Side-chain replacements in a minibinder against ribonuclease VapC

The target was ribonuclease VapC from Actinomycetota.

Target sequence: MTTLADTSVWIDGLRRDVTWLSTTLAASHTVAYTEPVLMELLIGARSEPERETLRRFVSGGRLLPFDAVADFEGAAAINWVGRRRGITVGKVDCLILAVAQRTDAALATRDRRQAELGRMIGIDIAA

Starting binder sequence: MKEFREKIEKFTNDQLTRVLKIQDRLIDAFESSGDEKSFKESIELLQIHKEVTKEVLEERAKQ

Folding the sequences together gives this model.
Amino acid sequence: MTTLADTSVWIDGLRRDVTWLSTTLAASHTVAYTEPVLMELLIGARSEPERETLRRFVSGGRLLPFDAVADFEGAAAINWVGRRRGITVGKVDCLILAVAQRTDAALATRDRRQAELGRMIGIDIAA
Amino acid sequence: MKEFREKIEKFTNDQLTRVLKIQDRLIDAFESSGDEKSFKESIELLQIHKEVTKEVLEERAKQ
Repeated sequence: MTTLADTSVWIDGLRRDVTWLSTTLAASHTVAYTEPVLMELLIGARSEPERETLRRFVSGGRLLPFDAVADFEGAAAINWVGRRRGITVGKVDCLILAVAQRTDAALATRDRRQAELGRMIGIDIAA
Repeated sequence: MKEFREKIEKFTNDQLTRVLKIQDRLIDAFESSGDEKSFKESIELLQIHKEVTKEVLEERAKQ
């Protein structure tokens, strides 16, 4: 089982609870990231040392490559599903959902709304 | 300390092996950051938990 870890998993774990991070990621045989996740992590880093820590740690995981042909349209469709149900999820979060859906990956996320929307579109949410 | 041990005792040997690998990768990432002292507490905690994880695996190997 490949699990795509959302931005919130990497950053909150690294900043607040490295114990939770290590046990959560170990639950999956393969932990993955995607380019939208890496972009958000590097943008949100508070310092160059933290940015380098994130770059080094995350890139050791499996890359699920973002597909510009499929994933922008997939993200738009996912956003519309959320809007019809009153679930507001950000644009980058929708891109991440699109990658997980296309690749049949499970999603690990600390974002309650992203998890709810992911379930609606058939993504396994890693607890 | 007891909370961490209780949590990982429920894990399979494969999961414990992955915990060790992730702990090593985290320590490496923190130590390579250019500001290791900012992550000192995280590194120390990971080293402690790494030893506990090894102990659980060693105990299981004796059975």

All structures were predicted, and every verdict on binding was computed from the modelled interfaces rather than measured.

The first mutant carried L26N, in the binder's second helix, where the leucine had rested against target L21 and F57. Predicted affinity fell steeply, and the starting design remained the baseline. The model could not place the mutant on the target with confidence. Asparagine is close to leucine in size but polar, and its amide was probably a poor match for these hydrophobic neighbours.

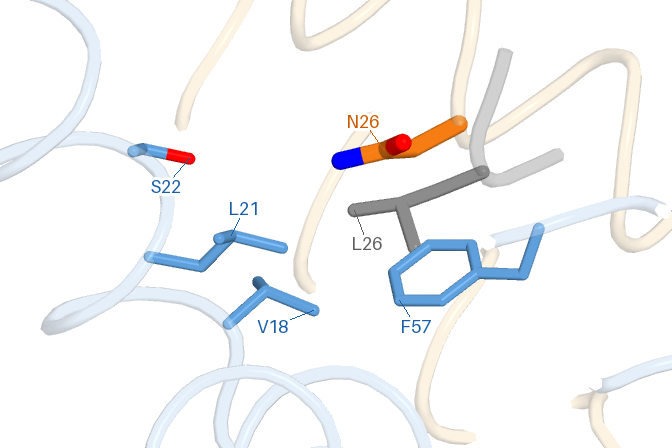
Binder replacement L26N beside target V18, L21, S22 and F57, with the old side chain in gray, the new one in orange and target residues in blue. These views use one predicted model apiece and draw its polar contacts as dashes; the text follows the consensus of the predictions, so the two can differ.

R18H replaced a second-helix arginine that had hydrogen-bonded to the backbone of target A26 and S28 and lay against both residues and H29. This mutant was far less likely to bind, by the model, and was dropped. No reliable bound arrangement emerged. Histidine is shorter and stiffer than arginine, so it may have been unable to reach the backbone where the target helix gives way to a loop.

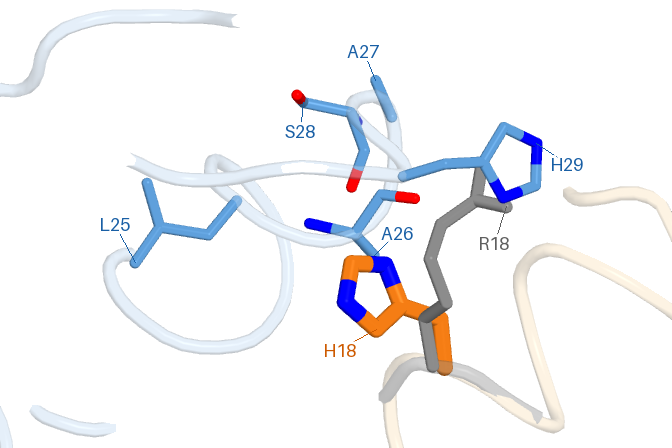
Binder replacement R18H, shown with target L25, A26, A27, S28 and H29.

V19R and D35V were made together. Binder V19, in the second helix, had touched target A26, while D35, in the loop after that helix, had touched target P49. The double mutant ranked far below the baseline and was set aside. Its position on the target was uncertain. A long, charged arginine might have fitted badly against the small alanine, or valine might have disturbed the binder loop, but the two effects could not be separated.

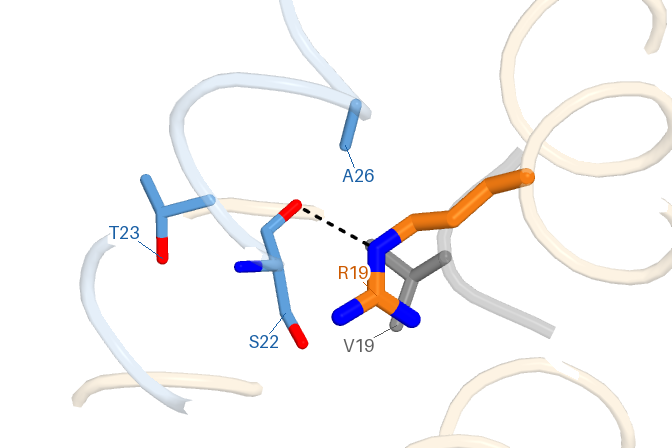
Binder replacement V19R near target S22, T23 and A26.

F11I changed the loop between the binder's first two helices, where the phenylalanine had leaned on target T23. Predicted affinity was essentially unchanged, and F11 was retained. The isoleucine made no consistent contact with the target, and binder K7 lost its hydrogen bond to T23, while binder V19 came into contact with that threonine. The aromatic ring seemed dispensable, perhaps because a neighbour could cover part of the same surface.

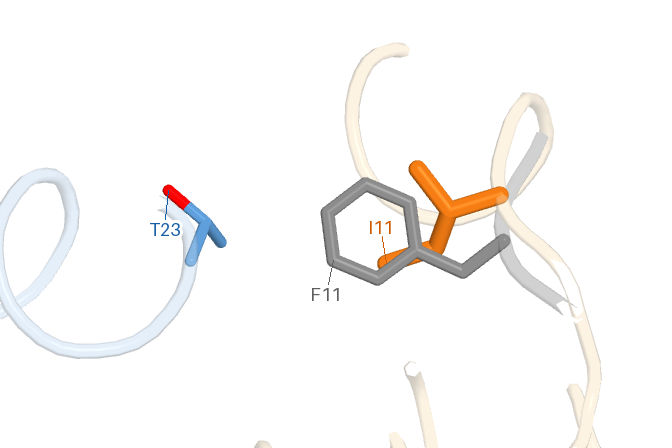
Binder replacement F11I and target T23.

F30G removed a side chain near the end of the second helix that had lain against target L14, V18 and T53. The result was a poorer predicted binder, and it was not kept. Glycine only grazed target T53 and F57. Binder S33 gained contact and a hydrogen bond with T53, and binder F39 reached L14, but binder I22 and R25 lost their packing against F57 and the salt bridge from binder D28 to target R56 disappeared. The interface apparently shifted around the gap without making up for the ring. Glycine may also have weakened the helix.

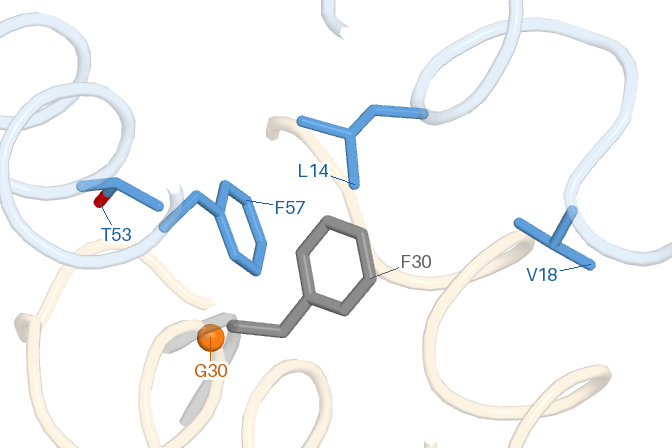
Binder replacement F30G among target L14, V18, T53 and F57.

D28E lengthened the second-helix aspartate that had formed the salt bridge with target R56. By the model, the mutant was less likely to bind, so D28 stayed. The glutamate had no lasting contact with the target. Since the charge was the same, the likely cause was geometry: an extra methylene moves the carboxylate and gives it more freedom to point elsewhere.

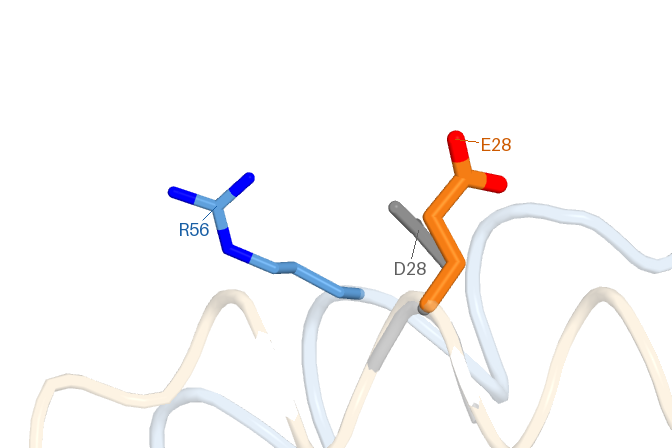
Binder replacement D28E with target R56.

H49E was made in the third helix, where the histidine had touched target T19 and hydrogen-bonded to it. Predicted affinity rose, and this mutant became the baseline. Glutamate kept both the contact and the hydrogen bond, so the contacts alone did not explain the gain. One possibility was that a carboxylate accepted a bond from the threonine hydroxyl more favorably than the histidine ring did.

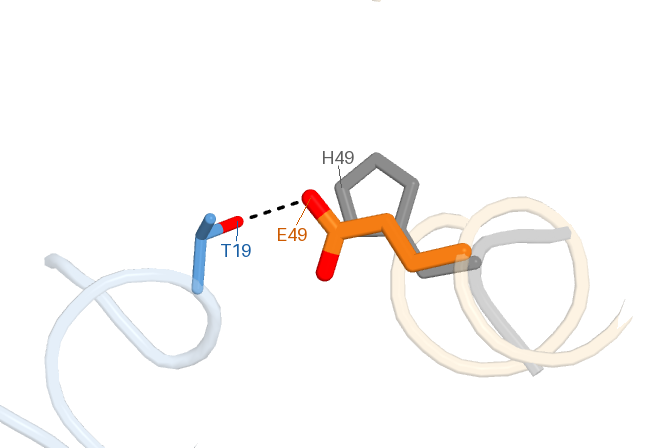
Binder replacement H49E next to target T19.

Q23T altered a second-helix glutamine that had only brushed target S22. It ranked lower than the baseline and was discarded. Threonine brushed S22 in the same way, leaving no clear explanation at the interface. Threonine branches at its beta carbon and generally suits a helix less well than glutamine, so the cost may have arisen within the binder.

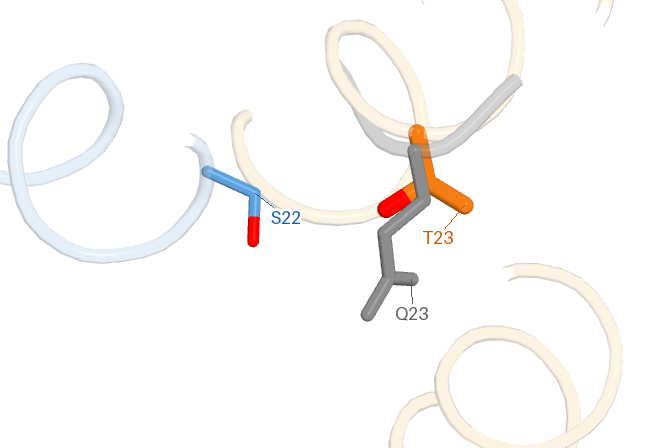
Binder replacement Q23T near target S22.

Q15M and L46V were introduced as a pair. Binder Q15, early in the second helix, had made only glancing contact with target A26 and A27, and binder L46, in the third helix, had sat against target V18. The pair gave a better predicted binder, and both replacements entered the baseline. Methionine settled against A27, and valine kept the contact with V18. Elsewhere, binder D28 added packing against target R56, binder A29 lost its contact with R56, and binder L26 no longer touched target L21. A nonpolar methionine could suit the alanine surface, and a smaller residue at 46 could have let the helices settle differently, but neither replacement was made alone.

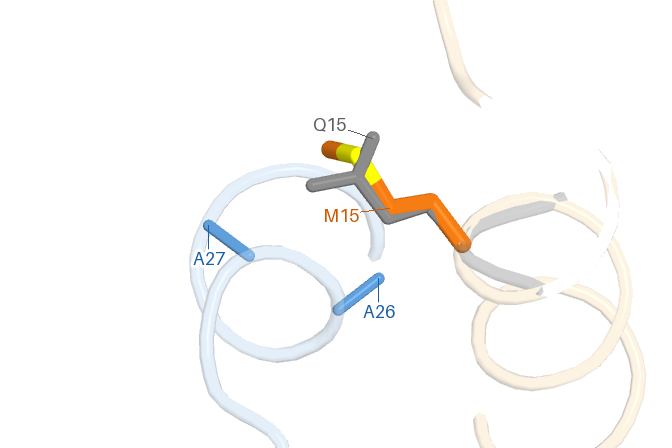
Binder replacement Q15M beside target A26 and A27.

S42K replaced a third-helix serine that had had no regular contact with the target. The model made this mutant more likely to bind, and it was adopted as the baseline. The lysine hydrogen-bonded to the backbone of target L14 and R15 and lay along R15. Its length probably let it cross a gap that serine could not span, bringing an amino group to backbone carbonyl oxygens.

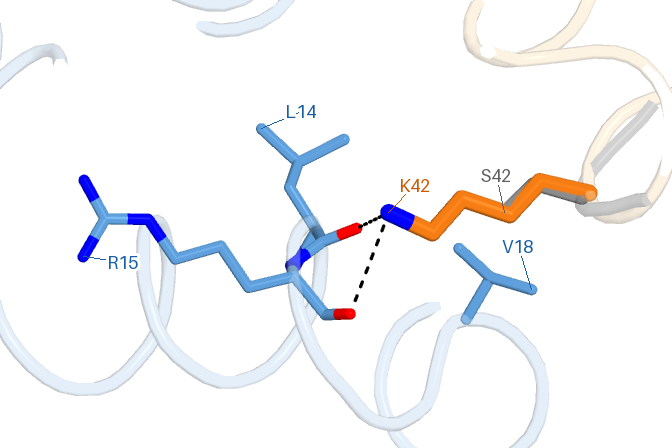
Binder replacement S42K with target L14, R15 and V18.

K7Q was made in the first helix, where the lysine had rested on target T23 and hydrogen-bonded to it. The mutant ranked level with the baseline, which kept K7. Glutamine reproduced both interactions. This suggested that a fairly long polar side chain was enough here and that the positive charge added little.

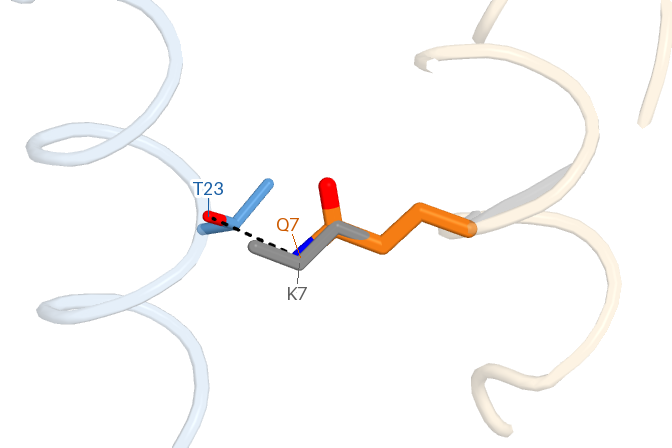
Binder replacement K7Q at target T23.

L26V shortened the second-helix leucine, which in this baseline touched target F57. The mutant was a much poorer predicted binder, and leucine was retained. Valine still touched F57 and also met target L14, and the backbone of binder A29 gained a hydrogen bond to target T53, so no lost contact accounted for the drop. Taken with L26N, the result suggested that the site needed leucine's shape as well as its hydrophobicity. The shorter, beta-branched valine may have filled the space less well or strained the helix.

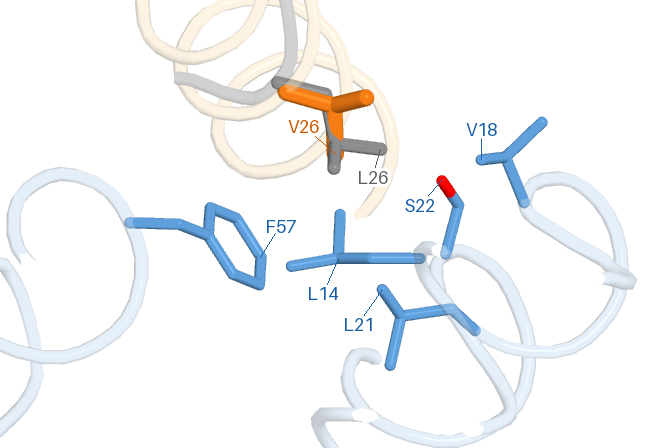
Binder replacement L26V among target L14, V18, L21, S22 and F57.

F30L put an aliphatic side chain in place of the binder ring that contacted target L14, V18 and T53. Predicted affinity fell, and the baseline stood. Leucine kept only the contact with T53. Binder K42 came to touch V18, while binder D28 lost its packing against target R56. As with glycine, the smaller residue did not reach L14 or V18, which pointed to a need for phenylalanine's size.

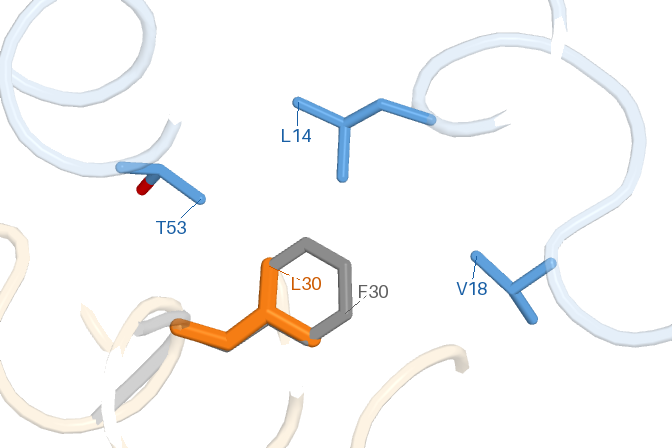
Binder replacement F30L facing target L14, V18 and T53.

L26S and F30A were combined, one turn apart on the second helix. The leucine had contacted target F57, and the phenylalanine target L14, V18 and T53. The double mutant ranked far lower and was not carried forward. The model found no dependable way to seat it on the target. Stripping both large side chains probably removed much of the hydrophobic center of the interface, in line with the single replacements at each position, although their shares of this loss were unknown.

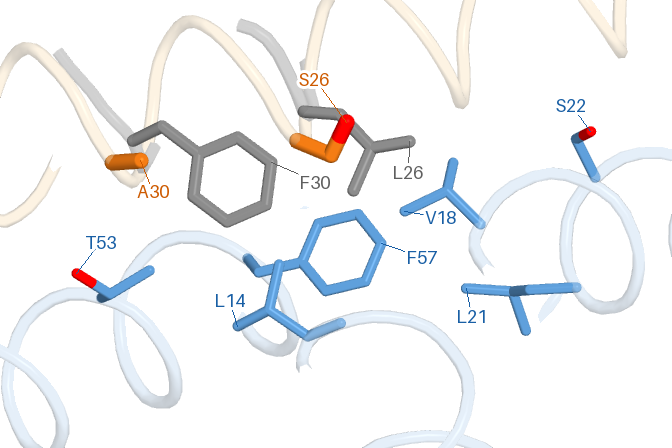
Binder replacements L26S and F30A, with target L14, V18, L21, S22, T53 and F57.

E49W exchanged the third-helix glutamate that touched and hydrogen-bonded to target T19. This mutant was less likely to bind, by the model, and E49 remained. Tryptophan also touched T19 and formed a hydrogen bond, so again the contacts did not distinguish the residues. Glutamate had now outranked both histidine and tryptophan, suggesting that a flexible, negatively charged side chain suited this site better than a ring.

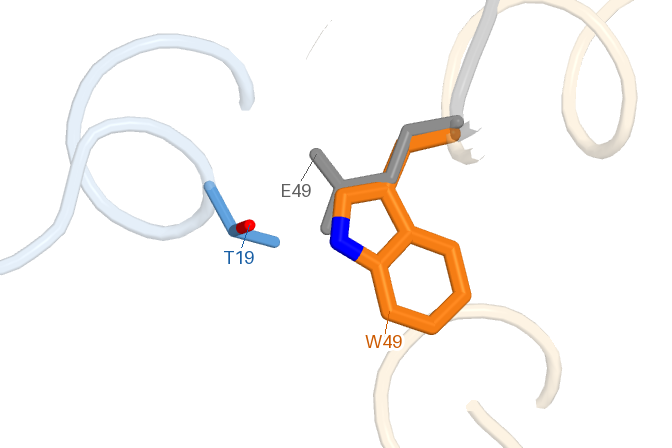
Binder replacement E49W beside target T19.

R25A truncated a second-helix arginine that had hydrogen-bonded to the backbone of target F57 and lain against F57 and G60. The model judged it about as likely to bind as the baseline, and R25 was left in place. Alanine still touched F57 but lost the hydrogen bond and the contact with G60. Those interactions apparently contributed little, perhaps because water could satisfy the same backbone group.

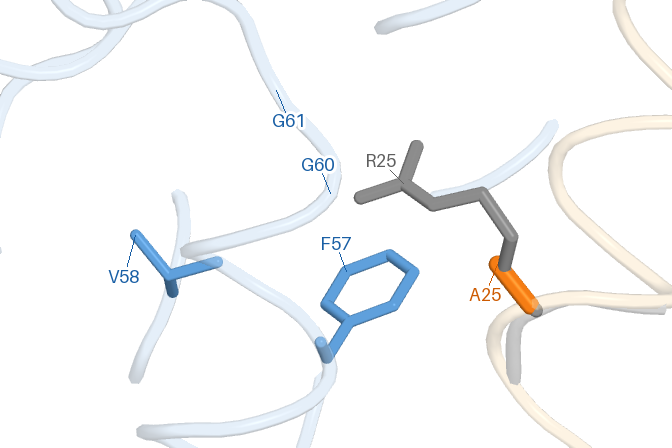
Binder replacement R25A near target F57, V58, G60 and G61.

V19L enlarged the second-helix valine that had touched target A26. The mutant ranked higher and took over as the baseline. Leucine kept the A26 contact and extended to target S22 and T23. It probably covered more of this shallow helical surface without bringing in a charge, as the arginine in the V19R and D35V mutant had done. Leucine also favors a helix more than valine does.

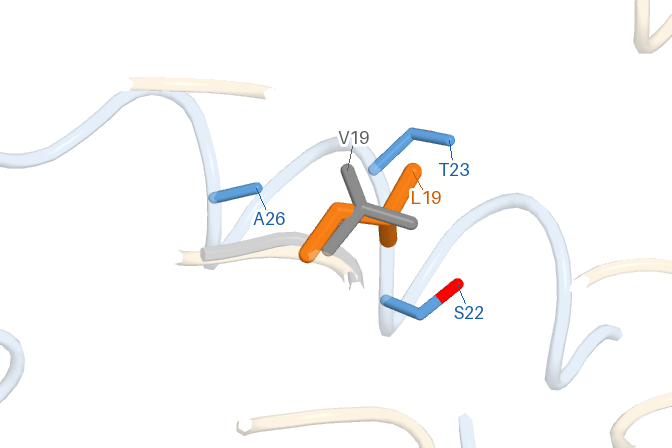
Binder replacement V19L against target S22, T23 and A26.

M15A trimmed the second-helix methionine that rested on target A27. Predicted affinity held roughly steady, and the baseline kept M15. Alanine lost that contact and merely skimmed target A26. The methionine therefore seemed to matter little in this background. That hinted at a role for L46V in the earlier paired gain, without establishing one.

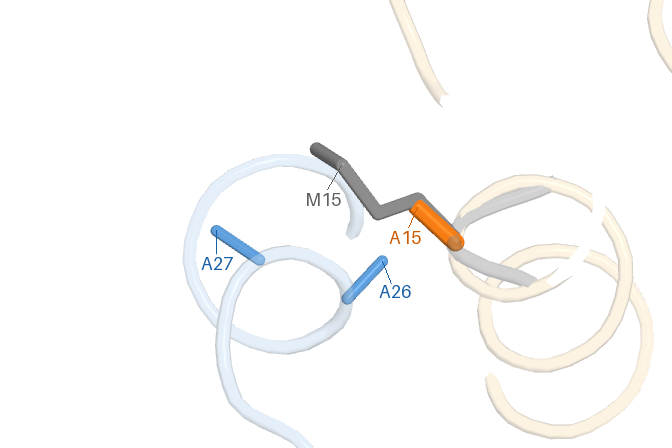
Binder replacement M15A with target A26 and A27.

S32A removed the hydroxyl from a serine at the end of the second helix that had touched target R56. The mutant was neither a better nor a poorer predicted binder to any clear degree, and S32 was retained. Alanine made the same contact, so the hydroxyl appeared unnecessary.

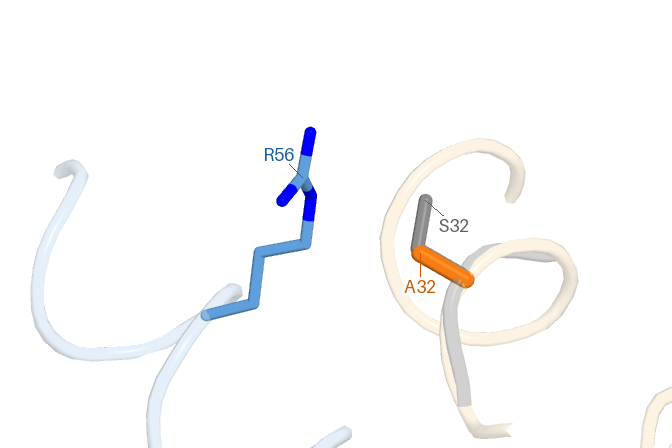
Binder replacement S32A next to target R56.

The best design overall was the baseline reached with V19L, carrying Q15M, V19L, S42K, L46V and H49E. It ranked far above the starting design, and its interface was predicted with confidence.

Final binder sequence: MKEFREKIEKFTNDMLTRLLKIQDRLIDAFESSGDEKSFKEKIELVQIEKEVTKEVLEERAKQ

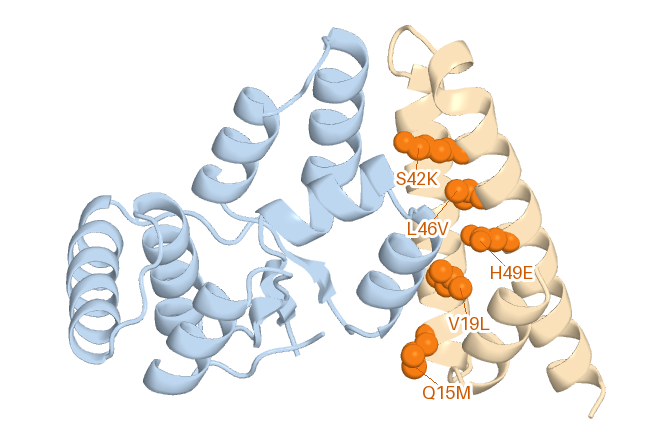
The final complex, with the target in pale blue, the binder in pale orange and the side chains that differ from the start as orange spheres.

Against this target, the predictions favored a hydrophobic center on the binder's second helix, with leucine at 26 against target F57 and phenylalanine at 30 across target L14, V18 and T53. Binder I22 and A29 also lay against F57, though neither was varied. Leucine was preferred to valine at binder 19, over target S22, T23 and A26. Around this center, the model favored polar side chains of the appropriate reach: arginine at binder 18 for the backbone of target A26 and S28, aspartate at 28 for target R56, lysine at 42 for the backbone of target L14 and R15, and glutamate at 49 for target T19. Valine at binder 46, against target V18, was supported only as part of a pair. Binder positions 7, 11, 15, 25 and 32 each tolerated the replacement tried alone there.

The predictions argued against smaller or polar residues at binder 26, smaller ones at 30, histidine at 18, threonine at 23, glutamate at 28, tryptophan or histidine at 49, and the combination of V19R with D35V. Keeping the same charge or hydrophobic character did not reliably preserve predicted affinity, and side-chain length and shape appeared to matter as well.